Interviewer: How does a nanobody grip a surface where acidic side chains, which favor water, lie beside greasy ones that avoid it? That is the problem at this largely helical site on the bacterial ribonuclease VapC.

The target sequence is: MNDYVLDTSALLAYIENEEGAEEVETLLVNALEDTNTIYISTVTAIEILYISIKEQGNAVAEDRLKLIEDLPLFQEPLSKELIRIVGEIKASKAMSFADACIAGLAKFRNAVLVHKDPEFEQIEEEVKQFKLKYKKNR

The starting nanobody is: QVQLVETGGGLVQPGGSLRLSCTASGFTLSDYTTTWYRQAPGKQRELVAVIFSVGGRTNYTDSVRGRFTISRDNTKNMVYLQMNSLKPEDTAVYYCNVFSLGSWGQGTQVTVSS

Backbone model:
């Protein structure tokens, strides 16, 4: 019955088969069963693109954009409804603009935010979270 | 033109086995997430199994886990569903589907009956 937002770190965990990939895969299966909706911000697609370009080159980055389109994800663009939500988060929290957009989407959709990024601990009282496993020494 | 064709359905006794095949033309199946769905008369179509494009990872709905196996043969551009320990409740038309292309086959009937 929950909807989810995947942060960039969660989607990368799935793509690169890191710790947390199995939990993300379970959510993808549930989306294929139409029991929930998984959102990503278009900002996440942008982040996947530039991270992949820098680390692995243009060909890999383009393959990953195609992969994202293959998955049962709903890409949510930045809209008027998100201006106040994202702006207020960015003004009051010490997080990147991208993370504020992602957290704002989760708040807007009343969705569970799935991530491996401790920056989102700042908003735990406002946004339900599903913290994926991550390395103990970060 | 993108096409998917399911084969391998039939009548089988409870406890029996069948292997369904999904043949793709017009595209390379290994580039896409491929699913098997089934639909019994008067019911909604439901997911059975998935093979993801990333790493070829597989998953199953709970009612078939441990009995059904999805696999892919890239040399033949085919996806299979091996169905073991069949039960009457598995009776349905089975469809393969490529999610991102919205492509469906015509379906193949599986009937499990004594």
């Amino acid at each position: 019955m929950n909807d989810y937002v995947l942060d960039t770190s969660a989607l990368l965990a799935y793509i690169e088969n890191e710790e947390g990939a199995e939990e993300v895969e379970t959510l993808l299966v549930n989306a294929l069963e139409d029991t929930n909706t998984i959102y990503i911000s278009t900002v996440t697609a942008i982040e996947i693109l530039y991270i992949s370009i820098k680390e692995q080159g243009n060909a890999v980055a383009e393959d990953r954009l195609k992969l994202i389109e293959d998955l049962p994800l709903f890409q949510e663009p930045l809209s008027k409804e998100l201006i106040r939500i994202v702006g207020e988060i960015k003004a009051s929290k010490a997080m990147s603009f991208a993370d504020a957009c992602i957290a704002g989407l989760a708040k807007f959709r009343n969705a569970v935010l799935v991530h491996k990024d401790p920056e989102f601990e700042q908003i735990e009282e406002e946004v339900k979270q599903f913290k994926l496993k991550y390395k103990k020494n970060r | 033109q993108v096409q998917l064709v399911e084969t391998g359905g039939g009548l089988v006794q409870p406890g029996g086995s069948l292997r369904l095949s999904c043949t793709a033309s017009g595209f390379t199946l290994s580039d896409y997430t491929t699913t098997w769905y089934r639909q019994a008369p008067g019911k909604q179509r439901e997911l059975v199994a998935v093979i993801f494009s990333v790493g070829g990872r597989t998953n199953y709905t709970d009612s078939v886990r441990g009995r059904f196996t999805i696999s892919r043969d890239n040399t033949k551009n085919m996806v299979y569903l091996q169905m073991n320990s069949l039960k009457p409740e598995d009776t349905a038309v089975y469809y393969c589907n490529v999610f991102s292309l919205g492509s469906w086959g015509q379906g193949t009937q599986v009937t499990v009956s004594s």

Numbering runs sequentially along each chain, without antibody conventions. Where does the nanobody sit?

Designer: Its CDR2 lies against target Y14, E25, V29 and their neighbors, CDR1 and CDR3 meet target D70, and the framework reaches target L32 and E33. All the structures and binding effects here are computed, not measured. Each round is compared with the parent, the best design up to that point.

Interviewer: Take N to R at position 59, in CDR2. The asparagine hydrogen-bonds to target E25 and rests on V29. Tell me what that does to predicted affinity.

Designer: Raises it, so this becomes the parent. The arginine keeps target V29, forms a salt bridge with E25, and hydrogen-bonds to T26 and the backbone of E22. Its length and positive charge probably suit this acidic helix.

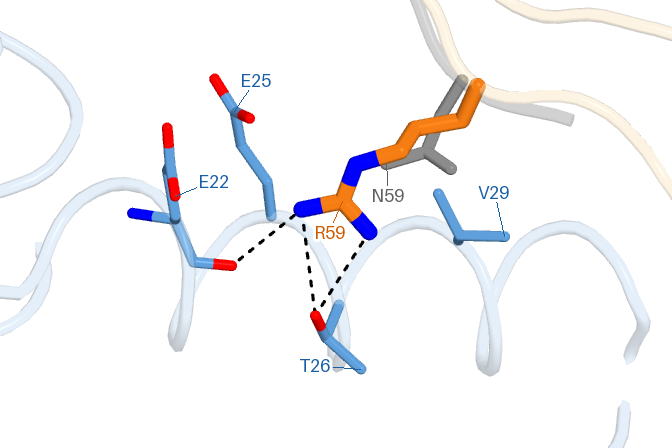
N to R at position 59 near target E22, E25, T26 and V29, with the old side chain gray, the new one orange and target residues blue. Throughout, dashed lines are the polar contacts of just the one model drawn; some don't hold up in repeat predictions, and the text doesn't count them.

Interviewer: Binder F52, also in CDR2, lies against target Y14, E25, L28 and V29. Could you check whether F to K at position 52 gives the target a stronger predicted partner?

Designer: No, a much weaker one, with no reliable binding arrangement. Although target E25 is close, the patch is mostly hydrophobic, and lysine probably cannot replace a broad ring there.

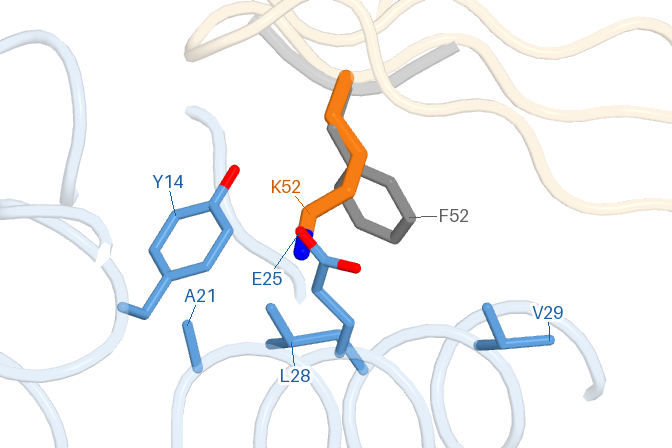
F to K at position 52, near target Y14, E25, L28 and V29.

Interviewer: Does modelled binding survive F to H at position 52, on that same patch, plus S to K at position 100? That CDR3 serine hydrogen-bonds to target D70.

Designer: No, it weakens sharply, and the nanobody has no dependable placement. Histidine may be too polar, or lysine may disrupt the serine's close fit. Either could be responsible.

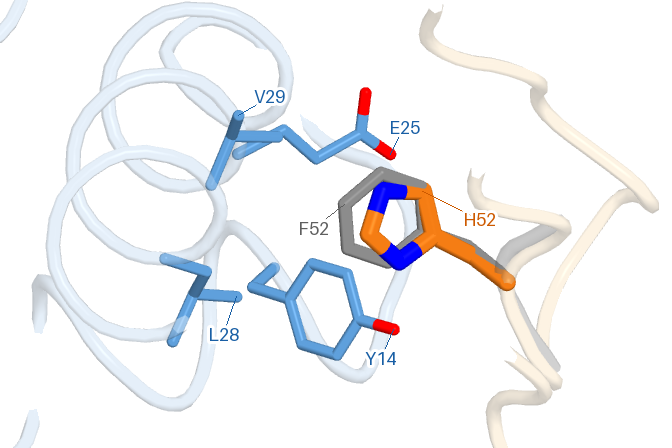
F to H at position 52, near target Y14, E25, L28 and V29.

Interviewer: In CDR3, V98 grazes target D70, while F99 covers D70, L71 and P72. Should V to Y at position 98 and F to E at position 99 go into affinity maturation?

Designer: No, together they seem to undermine predicted binding severely, leaving no trustworthy complex. Glutamate beside target D70 could be repelled, though the bulky tyrosine may contribute.

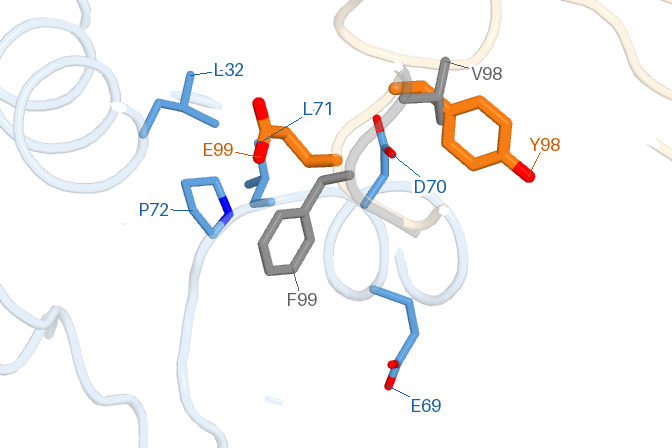
V to Y at position 98 and F to E at position 99, near target D70, L71 and P72.

Interviewer: Would Y to S at position 32 with R to L at position 57 be a predicted gain or loss? The CDR1 tyrosine leans on target D70. The CDR2 arginine bonds to target N17, touches E22 and pairs with E25.

Designer: A large loss, with no convincing docked structure. Leucine cannot supply the hydrogen bond or salt bridge, and serine offers less surface, so both are suspects.

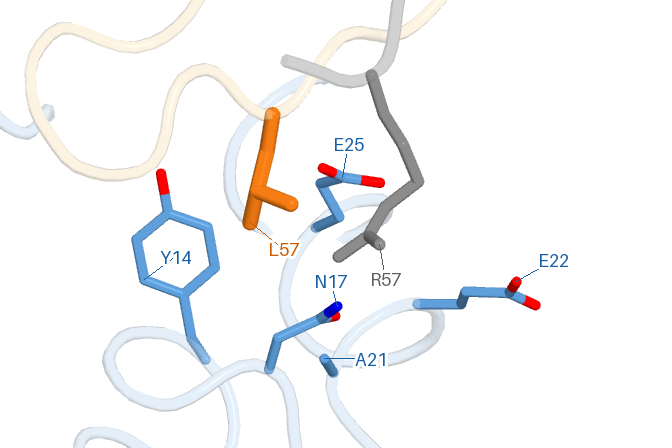
R to L at position 57, near target N17, E22 and E25.

Interviewer: G55 in CDR2 only brushes target N17. What does G to Q at position 55 do to computed affinity?

Designer: Leaves it about unchanged, and the parent stays. Glutamine makes the same glancing contact, which suggests this position sits at the rim, with room to spare and little to grip.

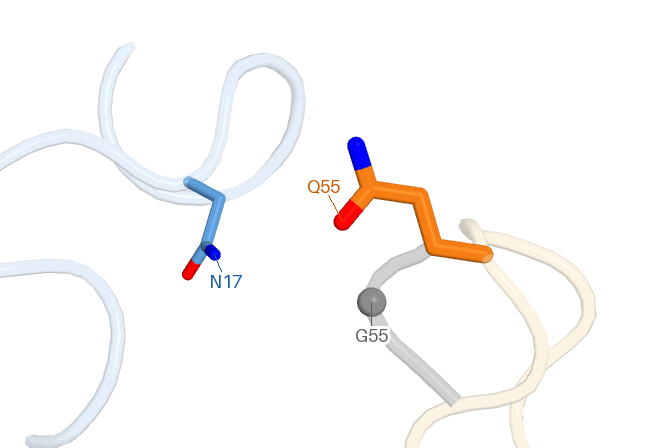
G to Q at position 55, near target N17.

Interviewer: Does Y to F at position 32 with R to G at position 59 make a stronger predicted partner? The tyrosine touches target D70, and the arginine engages E22, E25, T26 and V29.

Designer: No, a far weaker one, whose position on the target is uncertain. Removing the arginine's whole network looks costlier than removing a hydroxyl, but the mutations aren't separated.

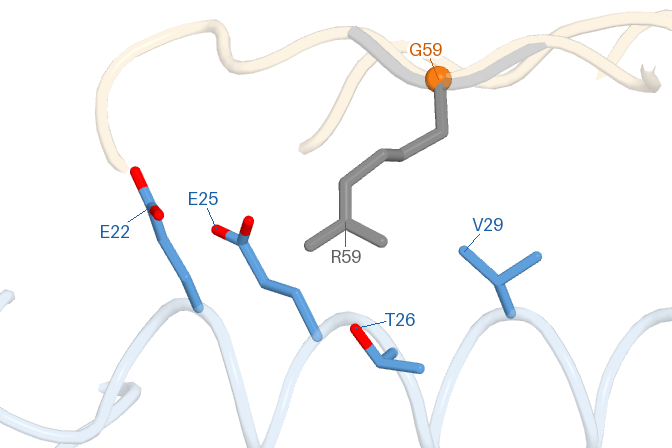
R to G at position 59, near target E22, E25, T26 and V29.

Interviewer: T35 in CDR1 makes only slight contact with target L32. Does predicted binding survive T to A at position 35 intact?

Designer: No, it weakens. Alanine has no consistent contact with the target, and framework Y37 loses its hydrogen bond to the backbone of target L32. The threonine may help position its neighbors.

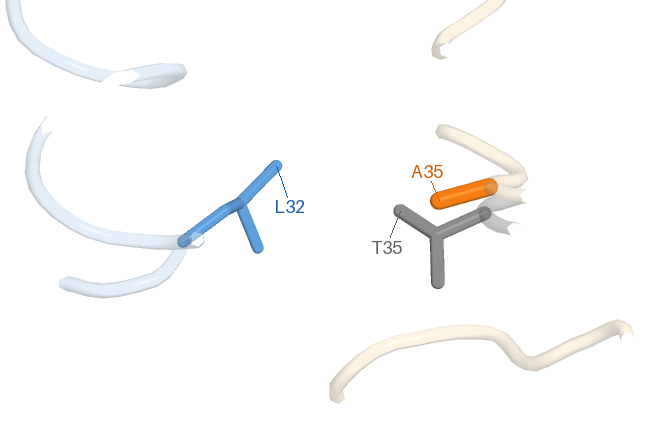
T to A at position 35, near target L32.

Interviewer: Should S to A at position 53 and R to D at position 59 be adopted? The CDR2 serine skims target Y14 and L67, and the arginine has its network around E25.

Designer: No, the pair is expected to damage binding badly, and no credible complex emerges. Aspartate would face target E22 and E25 with the same charge, a plausible cause, though the alanine isn't cleared.

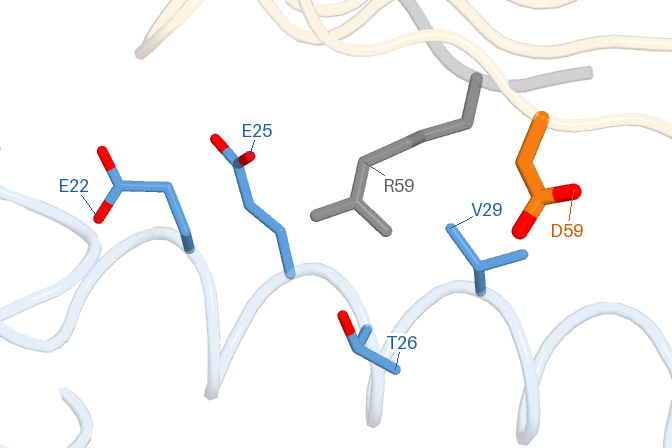
R to D at position 59, near target E22, E25, T26 and V29.

Interviewer: Binder Y32 rests on target D70, and V50 in CDR2 on target L32. Is Y to T at position 32 with V to L at position 50 a modelled gain or loss?

Designer: A large loss. The nanobody docks differently, with the threonine just reaching target E25 and the leucine just reaching D70. Those faint contacts don't explain why it moves.

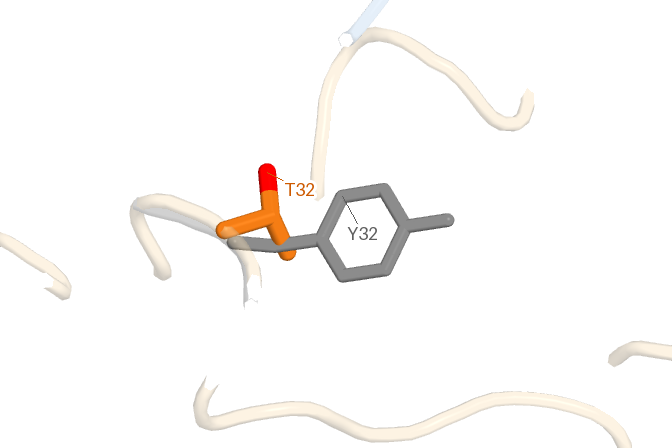
Y to T at position 32, with no target residue close enough to be drawn.

Interviewer: Tell me the predicted effect of Y to R at position 32 with T to F at position 33. Both CDR1 residues meet target D70, the tyrosine by packing and the threonine through a backbone hydrogen bond.

Designer: Affinity rises greatly, and this becomes the parent. The arginine forms a salt bridge with target D70, and the phenylalanine spreads across target L28, L32, D70, L71 and P72. Binder S53 also gains hydrogen bonds to target Y14, while binder Y37 and V50 let go of target L32. Matching a charge while covering hydrophobic surface probably explains the gain, with credit going to the pair.

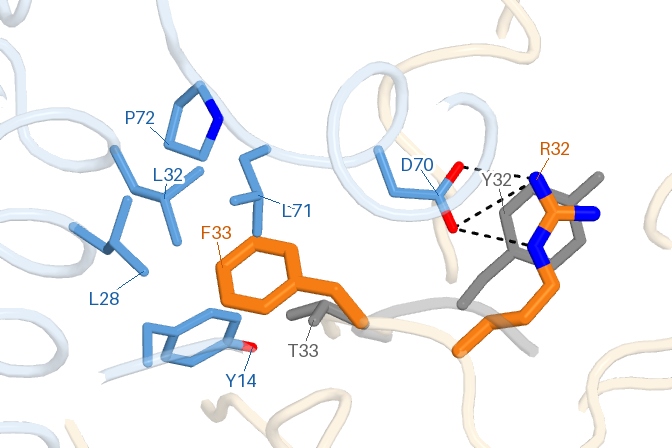
Y to R at position 32 and T to F at position 33, near target L28, L32, D70, L71 and P72.

Interviewer: V54 in CDR2 now touches target I15 and N17, and F99 covers D70, L71 and P72. Do V to R at position 54 and F to R at position 99 give a stronger predicted partner?

Designer: Yes, and both are carried forward. Binder R54 lies along target I15 and L67 and hydrogen-bonds to the I15 backbone, despite the like charge of target R64 nearby. Binder R99 rests on target D70 and P72 and bonds to the L71 backbone. Each arginine seems to pack with its stem while adding a bond the old side chain couldn't make.

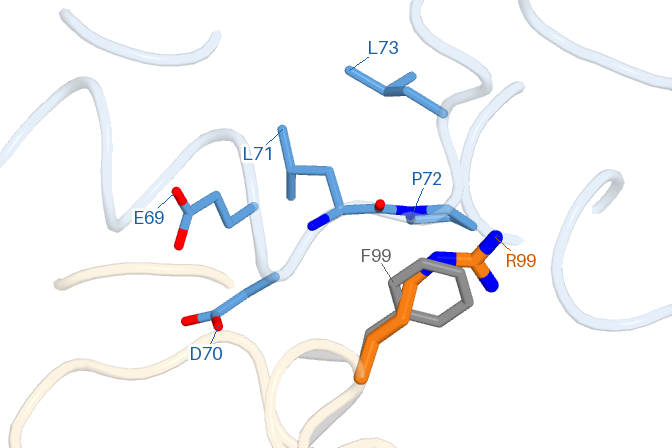
F to R at position 99, near target D70, L71 and P72.

Interviewer: Does computed binding survive F to Y at position 33 with S to R at position 100? The ring covers target L32, D70, L71 and P72, while the serine touches E69 and hydrogen-bonds to D70.

Designer: No, it weakens greatly. Tyrosine keeps the ring's contacts and even bonds to the backbone of target D70, but arginine merely rests against D70. Binder T35 and L47 also lose target L32. Either larger side chain might be unsettling the fit.

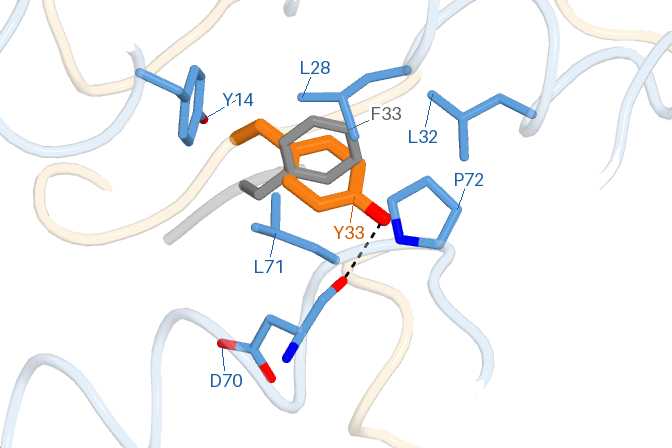
F to Y at position 33, near target L32, D70, L71 and P72.

Interviewer: Should R to N at position 57 and R to S at position 99 go forward? The first arginine engages target N17, E22 and E25, and the second D70, L71 and P72.

Designer: No, they seem to undermine predicted binding. Asparagine hydrogen-bonds to target N17 and E25 but has no salt bridge, and serine hardly reaches D70 and L71. Binder R59 regains a salt bridge to target E25, apparently too little to offset the lost reach and charge.

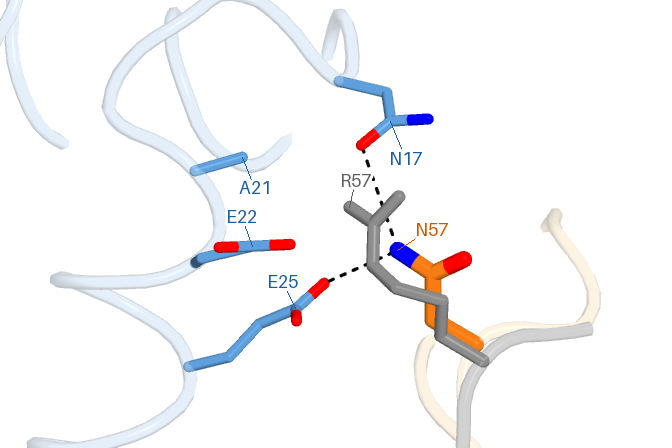
R to N at position 57, near target N17, E22 and E25.

Interviewer: Binder S53 hydrogen-bonds to target Y14 and touches L67, while S100 meets E69 and D70. Would S to L at position 53 with S to G at position 100 be a predicted gain or loss?

Designer: A large loss. Leucine keeps only target L67, and glycine scarcely touches D70. Both serines' hydrogen bonds disappear, which suggests that at least one of these small polar residues matters.

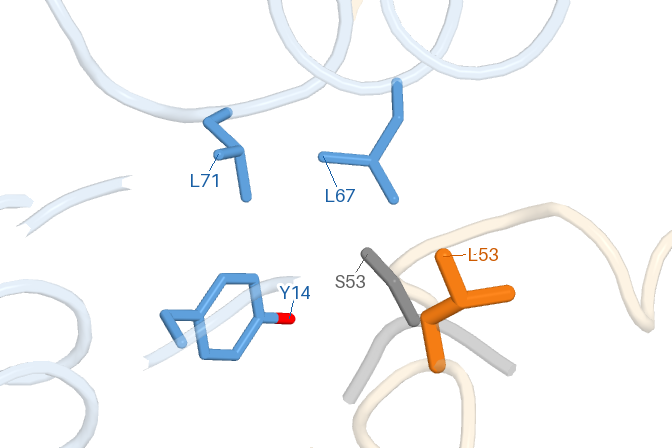
S to L at position 53, near target Y14, L67 and L71.

Interviewer: What do R to Y at position 32 and R to W at position 99 do to modelled affinity? The first arginine pairs with target D70, and the second touches D70 and P72 and bonds to the L71 backbone.

Designer: They lower it greatly. Tyrosine rests on target D70, and tryptophan covers target L32, D70, L71 and P72, but the salt bridge and backbone bond are gone. Extra aromatic surface apparently cannot make up for two positive groups near this acid.

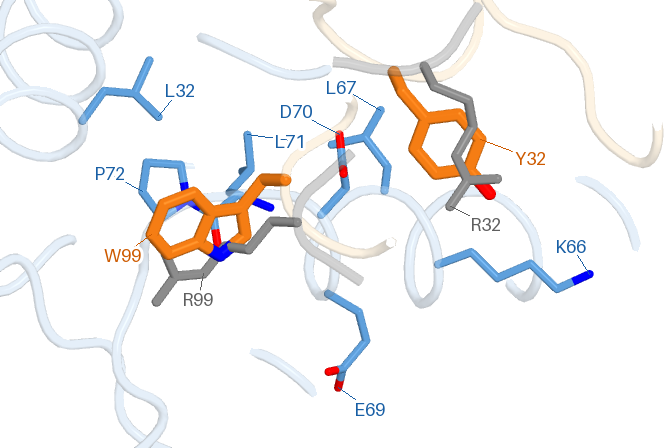
R to Y at position 32 and R to W at position 99, near target L32, D70, L71 and P72.

Interviewer: Is the predicted partner stronger with R to Y at position 32 and F to T at position 33? The arginine pairs with target D70, and the ring covers target L32, D70, L71 and P72.

Designer: No, far weaker. Threonine hydrogen-bonds to target D70, tyrosine leans on it, and binder Y37 and V50 return to target L32, but the salt bridge and ring packing are lost. Restoring these starting residues supports the value of the arginine and phenylalanine together, without ranking them.

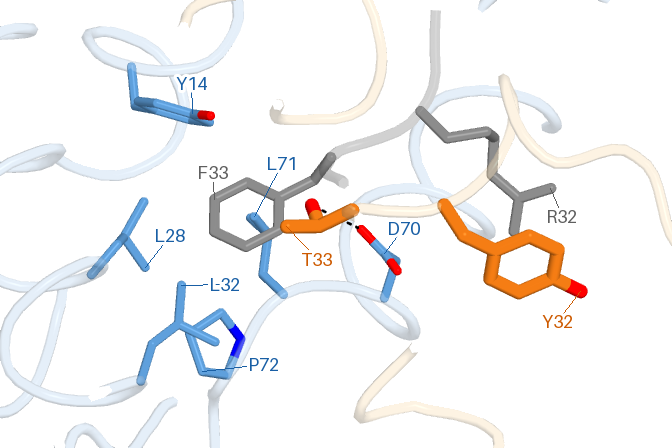
R to Y at position 32 and F to T at position 33, near target L28, L32, D70, L71 and P72.

Interviewer: Does predicted binding survive R to S at position 59 with S to H at position 100? Here the arginine bonds to target T26 and the E22 backbone and touches V29. The serine touches E69 and bonds to D70.

Designer: No, it weakens. The new serine only grazes target V29, and histidine keeps E69 without the D70 bond. Lost hydrogen bonds at either position could account for it.

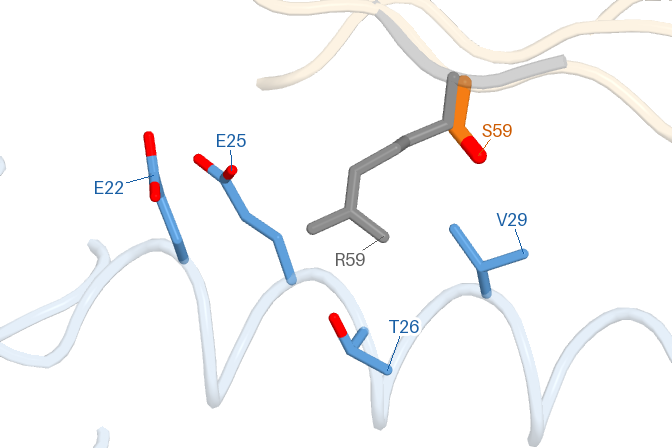
R to S at position 59, near target E22, E25, T26 and V29.

Interviewer: Which design comes out best overall?

Designer: The one with R32, F33, R54, R59 and R99. Its modelled interface is confident, and it is predicted to bind far better than the start.

Its sequence is: QVQLVETGGGLVQPGGSLRLSCTASGFTLSDRFTTWYRQAPGKQRELVAVIFSRGGRTRYTDSVRGRFTISRDNTKNMVYLQMNSLKPEDTAVYYCNVRSLGSWGQGTQVTVSS

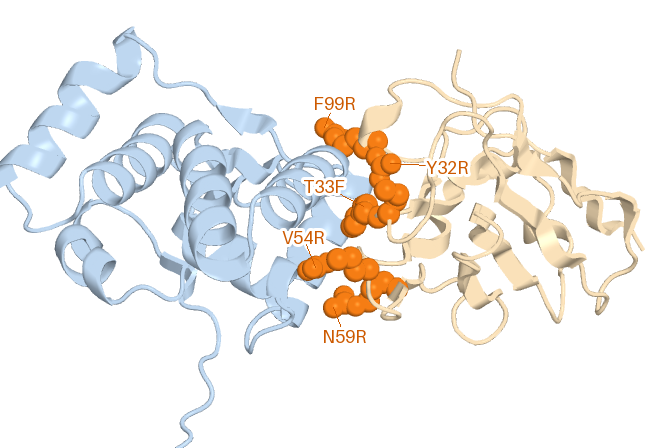
The whole final complex, with the target pale blue, the binder pale orange and the side chains that differ from the start as orange spheres.

Interviewer: So what does this target want from a binder?

Designer: The predictions favor long, positive side chains around its acids, with rings on its hydrophobic patches. Binder R32 pairs with target D70 and binder R57 with E25, while arginines at 54, 59 and 99 combine packing with hydrogen bonds to the target backbone. Binder F33 covers target L32, L71 and P72, and binder F52 covers Y14 and V29. Small hydroxyl-bearing residues complete the fit, with binder S53 at target Y14, S100 at D70 and T35 at L32. Position 55 tolerates glutamine.

The predictions argue against acids at 59 or 99, shortening the arginines, polar replacements for the rings, and trimming T35. Positive charge doesn't suit every position, since lysine at 52 fares badly, as do the variants with lysine or arginine at 100. Most mutations come in pairs, so the single-mutation evidence for these preferences is limited to positions 35, 52, 55 and 59.